# Point Mutations in a Nanobody Against an ATP/GTP-Binding Protein

The target was an ATP/GTP-binding protein from Actinomycetes, possibly a single domain of it.

Target sequence: MAQLARSSFVLPDPVIHASPRPEHLQLVGLPTWLWIDRGMWKPKSVTASVPGVSVTVTAKPALVVWWMGDGGKARCDGPGTPYSVGAAPAASSSDCSYTYSTSSAGQPENAFLVKSAITWTVRWSSGGQTGVLAPLTTTAASAFQVAQAQSLTTAPREV

Starting nanobody, numbered sequentially along the chain: QVQLQESGGGLVQPGGSLRLSCAASGSTIGNDFLGWYRQVPGKERELVATITPDGSTKFADSARGRFTISRGNAKNTVYLQMNNLKPEDTAVYYCWSVRFSRRIYSTWGQGTQVTVSS

A model of the two together, with the target as the first chain:
């Protein structure tokens, strides 16, 4: 018969950010700050209606899992905090960071493939009833080059 | 994309029973809201029954106590068991779903005729 086109209920993929920036080198032994755009970290809702039935579904972002490409993971309960230029070079993020222990030398393109996944909790409401649906996931990937530090001095963090 | 196909309609005497099936193809229905509507020529479609993903059901007054809705997720099918059929139940019966994924779609089936002879 017919299928409704849904114009704007599309759960966004994360937009990956890091400090040092992904296009620059990360350093073994120094924390990499991880975050995603804060603007996408908000609930999305939509309502589907037919005669006699209306269902509202709300998806809320709940956590971000980062696969760092070296076999390691970072699990963050939120979108992360953007790096502040005034922070100490060796400082780790208060809520979302990862410290590499090996370089990415020998990997394809000399880079680890980093994946970020948002888990969305999904709830529905209809006619005074509520319930849950299976969680949904949106993902993105980036390549991080990770190098050994060449000196013992503290270098400015690239942003 | 989900496509829905109804079956199980036909001619039945008053007081009889029929079981309608709605087979989904294209993807699974485990997170779908599903239902049955019916339409008599010249009238708008009316709700018969719905079932939520977690199994809660809702019925129109005309169906309550006589009809049962269920889902067979393993067979990717939703069922309407209709008992004690009356001539007033004569209609085309349509299956309906709303799918929730990264996008939301609602879909109707093609319809199956149920005729209860007087």
């Amino acid at each position: 018969m017919a299928q409704l086109a849904r114009s704007s209920f599309v759960l966004p993929d994360p937009v990956i950010h890091a400090s040092p920036r992904p296009e620059h080198l990360q350093l073994v032994g120094l924390p990499t700050w991880l975050w995603i755009d804060r603007g996408m970290w908000k609930p999305k809702s939509v309502t589907a209606s037919v005669p006699g039935v209306s269902v509202t579904v709300t998806a809320k972002p709940a956590l971000v899992v980062w696969w760092m490409g070296d076999g390691g993971k970072a699990r963050c309960d939120g979108p992360g905090t953007p790096y502040s230029v005034g922070a100490a070079p060796a400082a780790s993020s208060s809520d979302c960071s990862y410290t590499y222990s090996t370089s990415s030398a020998g990997q394809p393109e000399n880079a680890f493939l980093v994946k970020s996944a948002i888990t969305w909790t999904v709830r529905w409401s209809s006619g005074g009833q509520t319930g849950v649906l299976a969680p949904l996931t949106t993902t993105a990937a980036s390549a991080f080059q990770v190098a050994q530090a060449q000196s013992l001095t503290t270098a400015p963090r690239e942003v | 994309q989900v496509q829905l196909q109804e079956s199980g309609g036909g001619l039945v005497q008053p007081g009889g029973s029929l079981r309608l099936s709605c087979a989904a193809s294209g993807s699974t229905i485990g997170n779908d809201f599903l239902g049955w509507y019916r339409q008599v020529p010249g009238k708008e479609r009316e709700l018969v029954a719905t079932i939520t993903p977690d199994g809660s059901t809702k019925f129109a007054d005309s169906a309550r106590g006589r009809f049962t809705i269920s889902r067979g997720n393993a067979k990717n099918t939703v069922y309407l068991q209709m008992n004690n059929l009356k001539p007033e139940d004569t209609a085309v019966y349509y299956c309906w779903s709303v799918r929730f994924s990264r996008r939301i779609y609602s879909t109707w089936g093609q319809g199956t005729q149920v005729t209860v002879s007087s």

Structures and binding outcomes alike were computed from models, and none has been tested by experiment.

## F33R, T50S and S101M

The first mutant carried three mutations. Phe33, in CDR1, packed on the target's Val55 and Trp124. Thr50, in CDR2, lightly touched Val53, and Ser101, in CDR3, grazed Phe9 and Leu136.

As a variant of the working design, the triple mutant was predicted to be a weaker binder of the target, so all three mutations were dropped. The model gave no reliable placement for the new residues. Arg33 probably did the most harm, since it put a positive charge where an aromatic ring had met greasy residues, but the three effects were not separated.

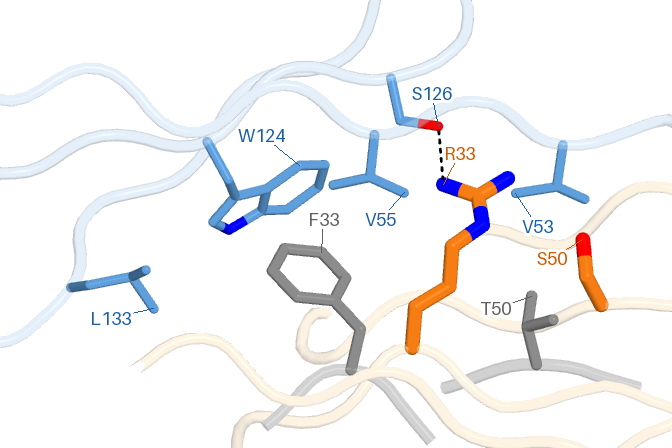
F33R and T50S near target residues Val53, Val55, Trp124, Ser126 and Leu133, with the old side chains gray, the new ones orange and the target blue. Here and below, any dashes link polar atoms that lie close in one sampled model; the text goes by what most predictions agree on, which may be fewer bonds.

## T107F

Thr107, late in CDR3, made only light contact with the target's Ala2 and Gln3.

T107F was predicted to make the binder bind the target no differently, and Thr107 was kept. Phe107 packed on Ala2, a small residue near the start of the target chain. The extra contact was probably too small to matter.

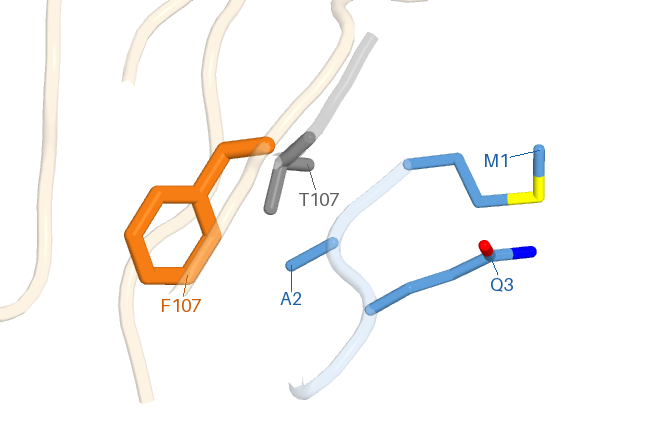
T107F beside target residues Met1, Ala2 and Gln3.

## F100Y

Phe100, in the middle of CDR3, packed on the target's Val55, Val57 and Leu133. The mutation kept the aromatic ring and added a hydroxyl group.

In the models, F100Y seemed to enhance affinity greatly, and Tyr100 entered the working design. The pose shifted: Tyr100 itself kept only Leu133, while Phe33 gained Val53, Pro53 gained Trp124 and Trp96 gained Ala48. A ring with a polar group may have suited this site better than a purely greasy one, though the contacts alone do not explain so large a gain.

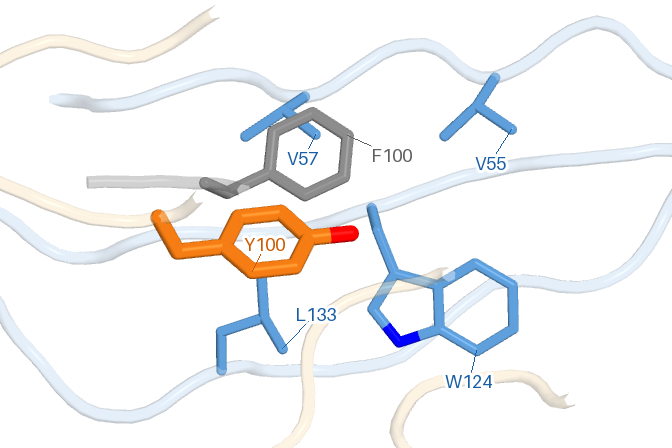
F100Y with target residues Val55, Val57, Trp124 and Leu133.

## T52I

Thr52, in CDR2, packed on the target's Trp124. Isoleucine has a similar branched shape but no hydroxyl.

Basically, T52I pushed predicted binding far downward, and Thr52 stayed. No dependable pose was available for Ile52. Because the two side chains are close in shape, the lost polarity is a likelier cause than size, but no recorded contact confirms this.

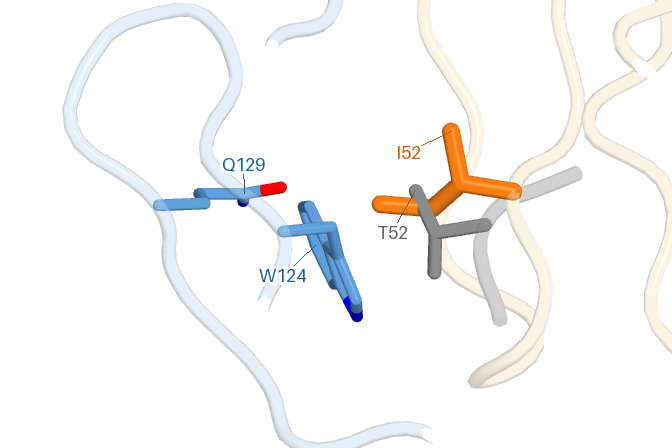
T52I near target residues Trp124 and Gln129.

## V98A, Y100L and I104L

All three positions lie in CDR3. Val98 packed on the target's Val55 and Tyr100 on Leu133. Ile104 packed on Phe9, Val46 and Val57, and its backbone hydrogen-bonded with that of Phe9.

Versus the working design, this mutant was predicted to bind much worse, and none of its mutations was kept. The modeled pose was too uncertain to read new contacts. Two of the mutations removed something specific, bulk at 98 and an aromatic ring at 100, and either loss could have contributed.

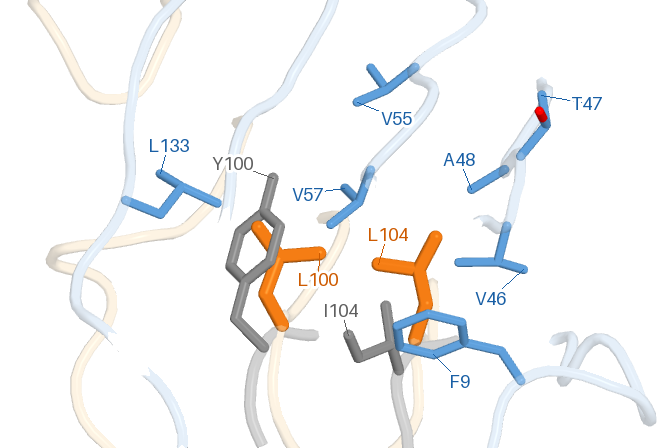
Y100L and I104L among target residues Phe9, Val46, Thr47, Ala48, Val55, Val57 and Leu133.

## F33M, R103L and Y105E

Phe33 now packed on the target's Val53 and Val55. In CDR3, Arg103 hydrogen-bonded to Ser8 and packed on Val10, while Tyr105 packed on Ser8.

As a variant of the working design, this triple mutant was predicted to be a far weaker binder of the target, and it was set aside. The pose shifted. Met33 packed on Trp124 and Leu133, Leu103 made only light contacts, and Glu105 still packed on Ser8. Framework Tyr37 also lost its hydrogen bond to the backbone of Pro51. The loss of polar contacts probably hurt, but no single mutation can be blamed.

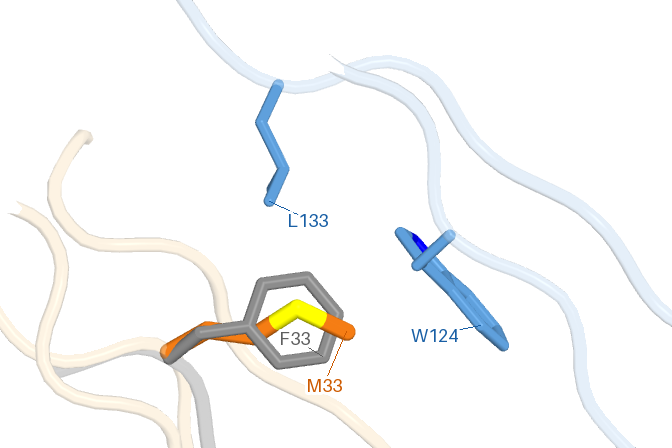
F33M near target residues Trp124 and Leu133, with the old binder laid onto the new pose.

## S56A, Y105G and S106L

Ser56, in CDR2, lightly touched the target's Gln129. In CDR3, Tyr105 packed on Ser8, and Ser106 brushed Ser7 and Ala48.

This combination was predicted to make the binder bind the target much worse, and the working design stood. Ala56 had no steady contact and Gly105 only light ones. Leu106 packed on Val46, Ala48, Val55 and Val57 as the pose moved. Those greasy contacts evidently did not compensate in the model, perhaps because Gly105 had lost the whole tyrosine side chain.

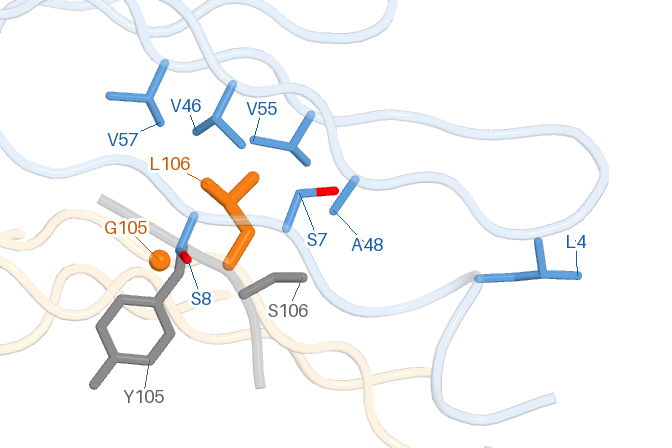
Y105G and S106L among target residues Leu4, Ser7, Ser8, Val46, Ala48, Val55 and Val57.

## V98T

Val98 packed on the target's Val55. Threonine is nearly the same size as valine but carries a hydroxyl.

In the models, V98T seemed to diminish affinity greatly, and Val98 was retained. The new residue could not be placed reliably. With size almost unchanged, the likely cause was a polar group facing a greasy strand.

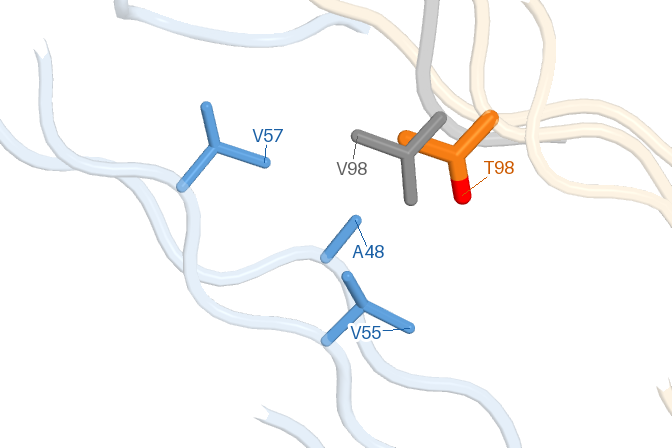
V98T near target residues Ala48, Val55 and Val57.

## S56R, V98L and I104L

Ser56 lightly touched the target's Gln129, and Val98 packed on Val55. Ile104 packed on Phe9, Val46 and Val57, with a backbone hydrogen bond to Phe9.

Basically, the three mutations together pushed predicted binding upward, and all were carried forward. Arg56 packed on Trp124 and Gln129, and its side chain hydrogen-bonded to the backbone of Thr130. Leu98 packed on Ala48 and Val55, and Leu104 on Val46, Thr47, Ala48 and Val57. Longer side chains at 56 and 98 probably reached more of the target, though the share of each mutation is unknown.

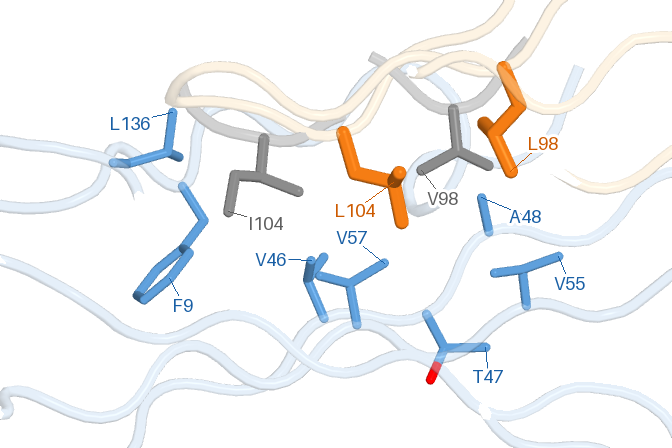
V98L and I104L among target residues Phe9, Val46, Thr47, Ala48, Val55, Val57 and Leu136.

## R56N, Y100T and R103S

Arg56 held the contacts just described. Tyr100 packed on the target's Val46, Val57, Ala59, Val122 and Leu136, while Arg103 lightly touched residues Ser7 to Val10.

Versus the working design, this mutant was predicted to bind much worse, so Arg56, Tyr100 and Arg103 stayed. Asn56 only grazed Gln129, Thr100 packed on Leu133 alone, and Ser103 barely met Phe9. All three replacements were shorter, and lost reach is the likely reason.

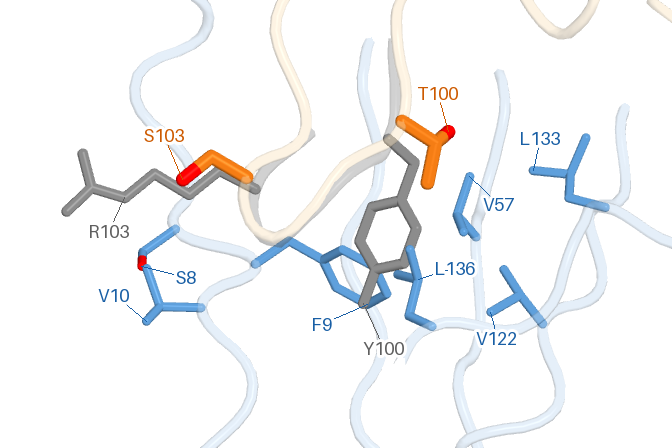
Y100T and R103S among target residues Ser8, Phe9, Val10, Val57, Val122, Leu133 and Leu136.

## N31T

Asn31, in CDR1, made slight contact with the target's Leu133 and Ala134.

As a variant of the working design, N31T was predicted to be an equally effective binder of the target, and Asn31 was kept. Thr31 still touched Leu133 lightly. With so little contact at stake, a small change here probably had little to disturb.

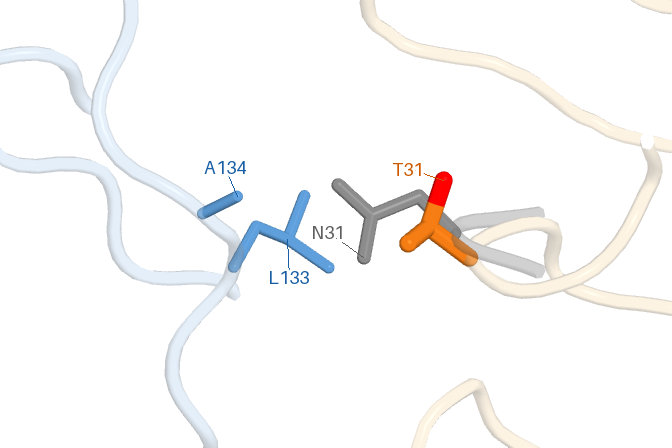
N31T beside target residues Leu133 and Ala134.

## N31A and S101N

Asn31 was changed again, this time together with Ser101 in CDR3, which lightly touched the target's Leu136.

The pair was predicted to make the binder bind the target better, and both mutations joined the working design. Neither new residue gained contacts of its own. Nearby, however, Arg103's side chain hydrogen-bonded to the backbone of Ser7, Leu104's backbone hydrogen-bonded to Ser7, and Tyr105 packed on Arg6. The gain was therefore probably indirect, and it cannot be divided between the two.

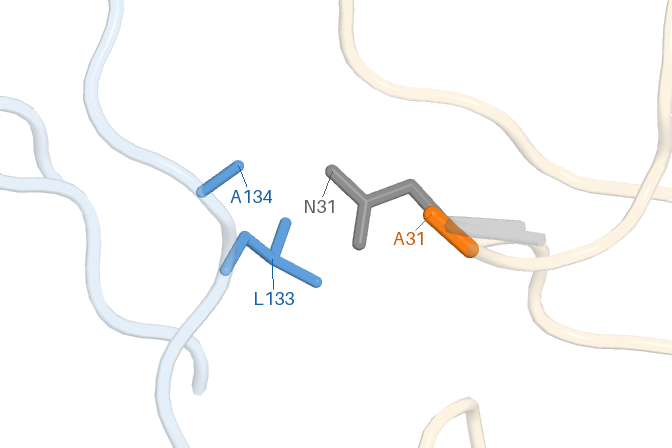
N31A beside target residues Leu133 and Ala134.

## Y100L

Tyr100 packed on the target's Val46, Val57, Val122 and Leu136. This mutation tested leucine at position 100 alone.

In the models, Y100L seemed to diminish affinity greatly, and Tyr100 remained. Leu100 still packed on Val57, Val122 and Leu136, and added Phe9. Arg102, however, lost its packing on Val10 and Leu11 and its backbone hydrogen bond with Leu11. Greasy contact alone apparently could not replace the polar aromatic side chain.

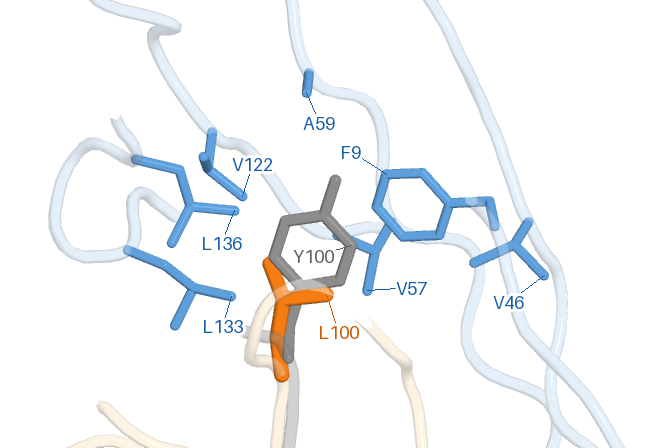
Y100L among target residues Phe9, Val46, Val57, Ala59, Val122, Leu133 and Leu136.

## Y100R and T107S

Tyr100 had the same contacts as before, and Thr107 lightly touched the target's Gln3 and Leu4.

Basically, this double mutant pushed predicted binding far downward, and neither mutation was kept. No trustworthy pose emerged. The likelier culprit was Arg100, which placed a charge among greasy target residues, although T107S was not tested alone.

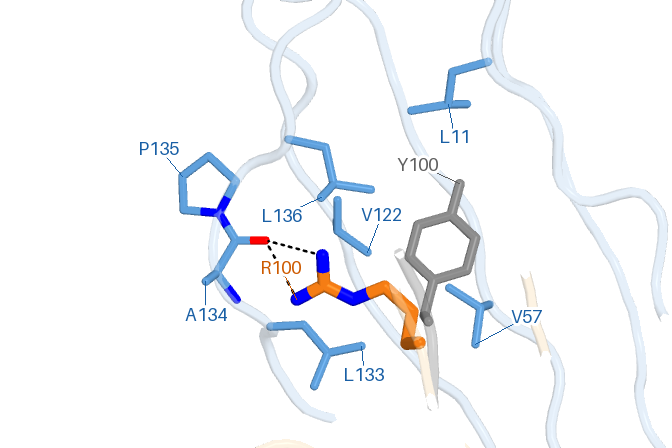
Y100R among target residues Leu11, Val57, Val122, Leu133, Ala134, Pro135 and Leu136.

## S106F

Ser106, in CDR3, met the target through a backbone hydrogen bond with Ala5.

Versus the working design, S106F was predicted to bind equally well, and Ser106 was kept. Phe106 preserved the backbone bond and packed on Val50, while framework Trp108 exchanged Val50 for Leu4. These gains and losses probably offset each other.

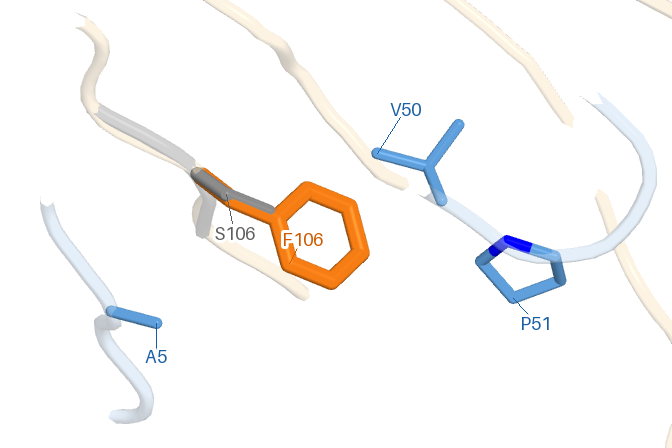
S106F near target residues Ala5, Val50 and Pro51.

## D54L, R103W and S106L

Asp54, in CDR2, lightly touched the target's Trp124. Arg103 hydrogen-bonded to the backbone of Ser7 and packed on Val10, despite lying near the like-charged Arg6. Ser106 kept its backbone bond with Ala5.

As a variant of the working design, this mutant was predicted to be a far weaker binder of the target, and all three mutations were rejected. The new side chains had no reliable placement. Losing Arg103's hydrogen bond may have contributed, but the three changes were not separated.

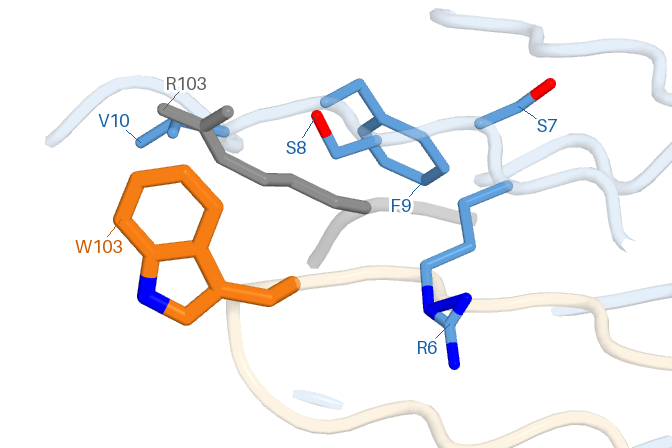
R103W among target residues Arg6, Ser7, Ser8, Phe9 and Val10.

## The final design

The best design carried N31A, S56R, V98L, F100Y, S101N and I104L, and was predicted to bind much better than the starting nanobody.

Final sequence: QVQLQESGGGLVQPGGSLRLSCAASGSTIGADFLGWYRQVPGKERELVATITPDGRTKFADSARGRFTISRGNAKNTVYLQMNNLKPEDTAVYYCWSLRYNRRLYSTWGQGTQVTVSS

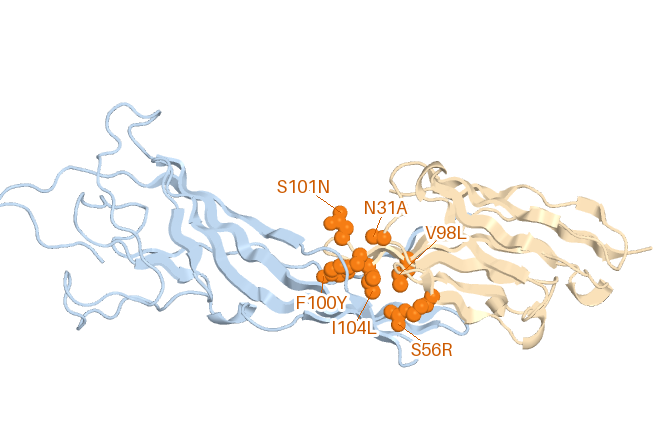
The whole final complex, with the target pale blue, the binder pale orange and the side chains that differ from the start shown as orange spheres.

## What this target wants from a binder

The predictions favored a CDR3 that lays greasy and aromatic side chains against the target's valine-rich strands. Position 100 gave the clearest lesson: tyrosine was preferred over phenylalanine and leucine, and mutants with threonine or arginine there also fared badly. Position 98 called for a greasy side chain. Threonine failed alone, alanine failed in company, and leucine succeeded in company. Leucine at 104 appeared in both a losing and a winning combination, so its own effect stayed open.

At the edges, polar groups mattered more. Thr52 beside Trp124 was best left alone. Arginine at 56 was favored for its reach to Trp124, Gln129 and the backbone of Thr130, and Arg103 for its bond to the backbone of Ser7, but both were tested only alongside other mutations. In the final model, Arg102 also formed a salt bridge with the target's Asp13.

Phe33 and Tyr105 were likewise best kept, with the same caution. Positions 31, 106 and 107 each tolerated a single substitution. The main things to avoid were charge or lost aromaticity at 100, and polarity at 98.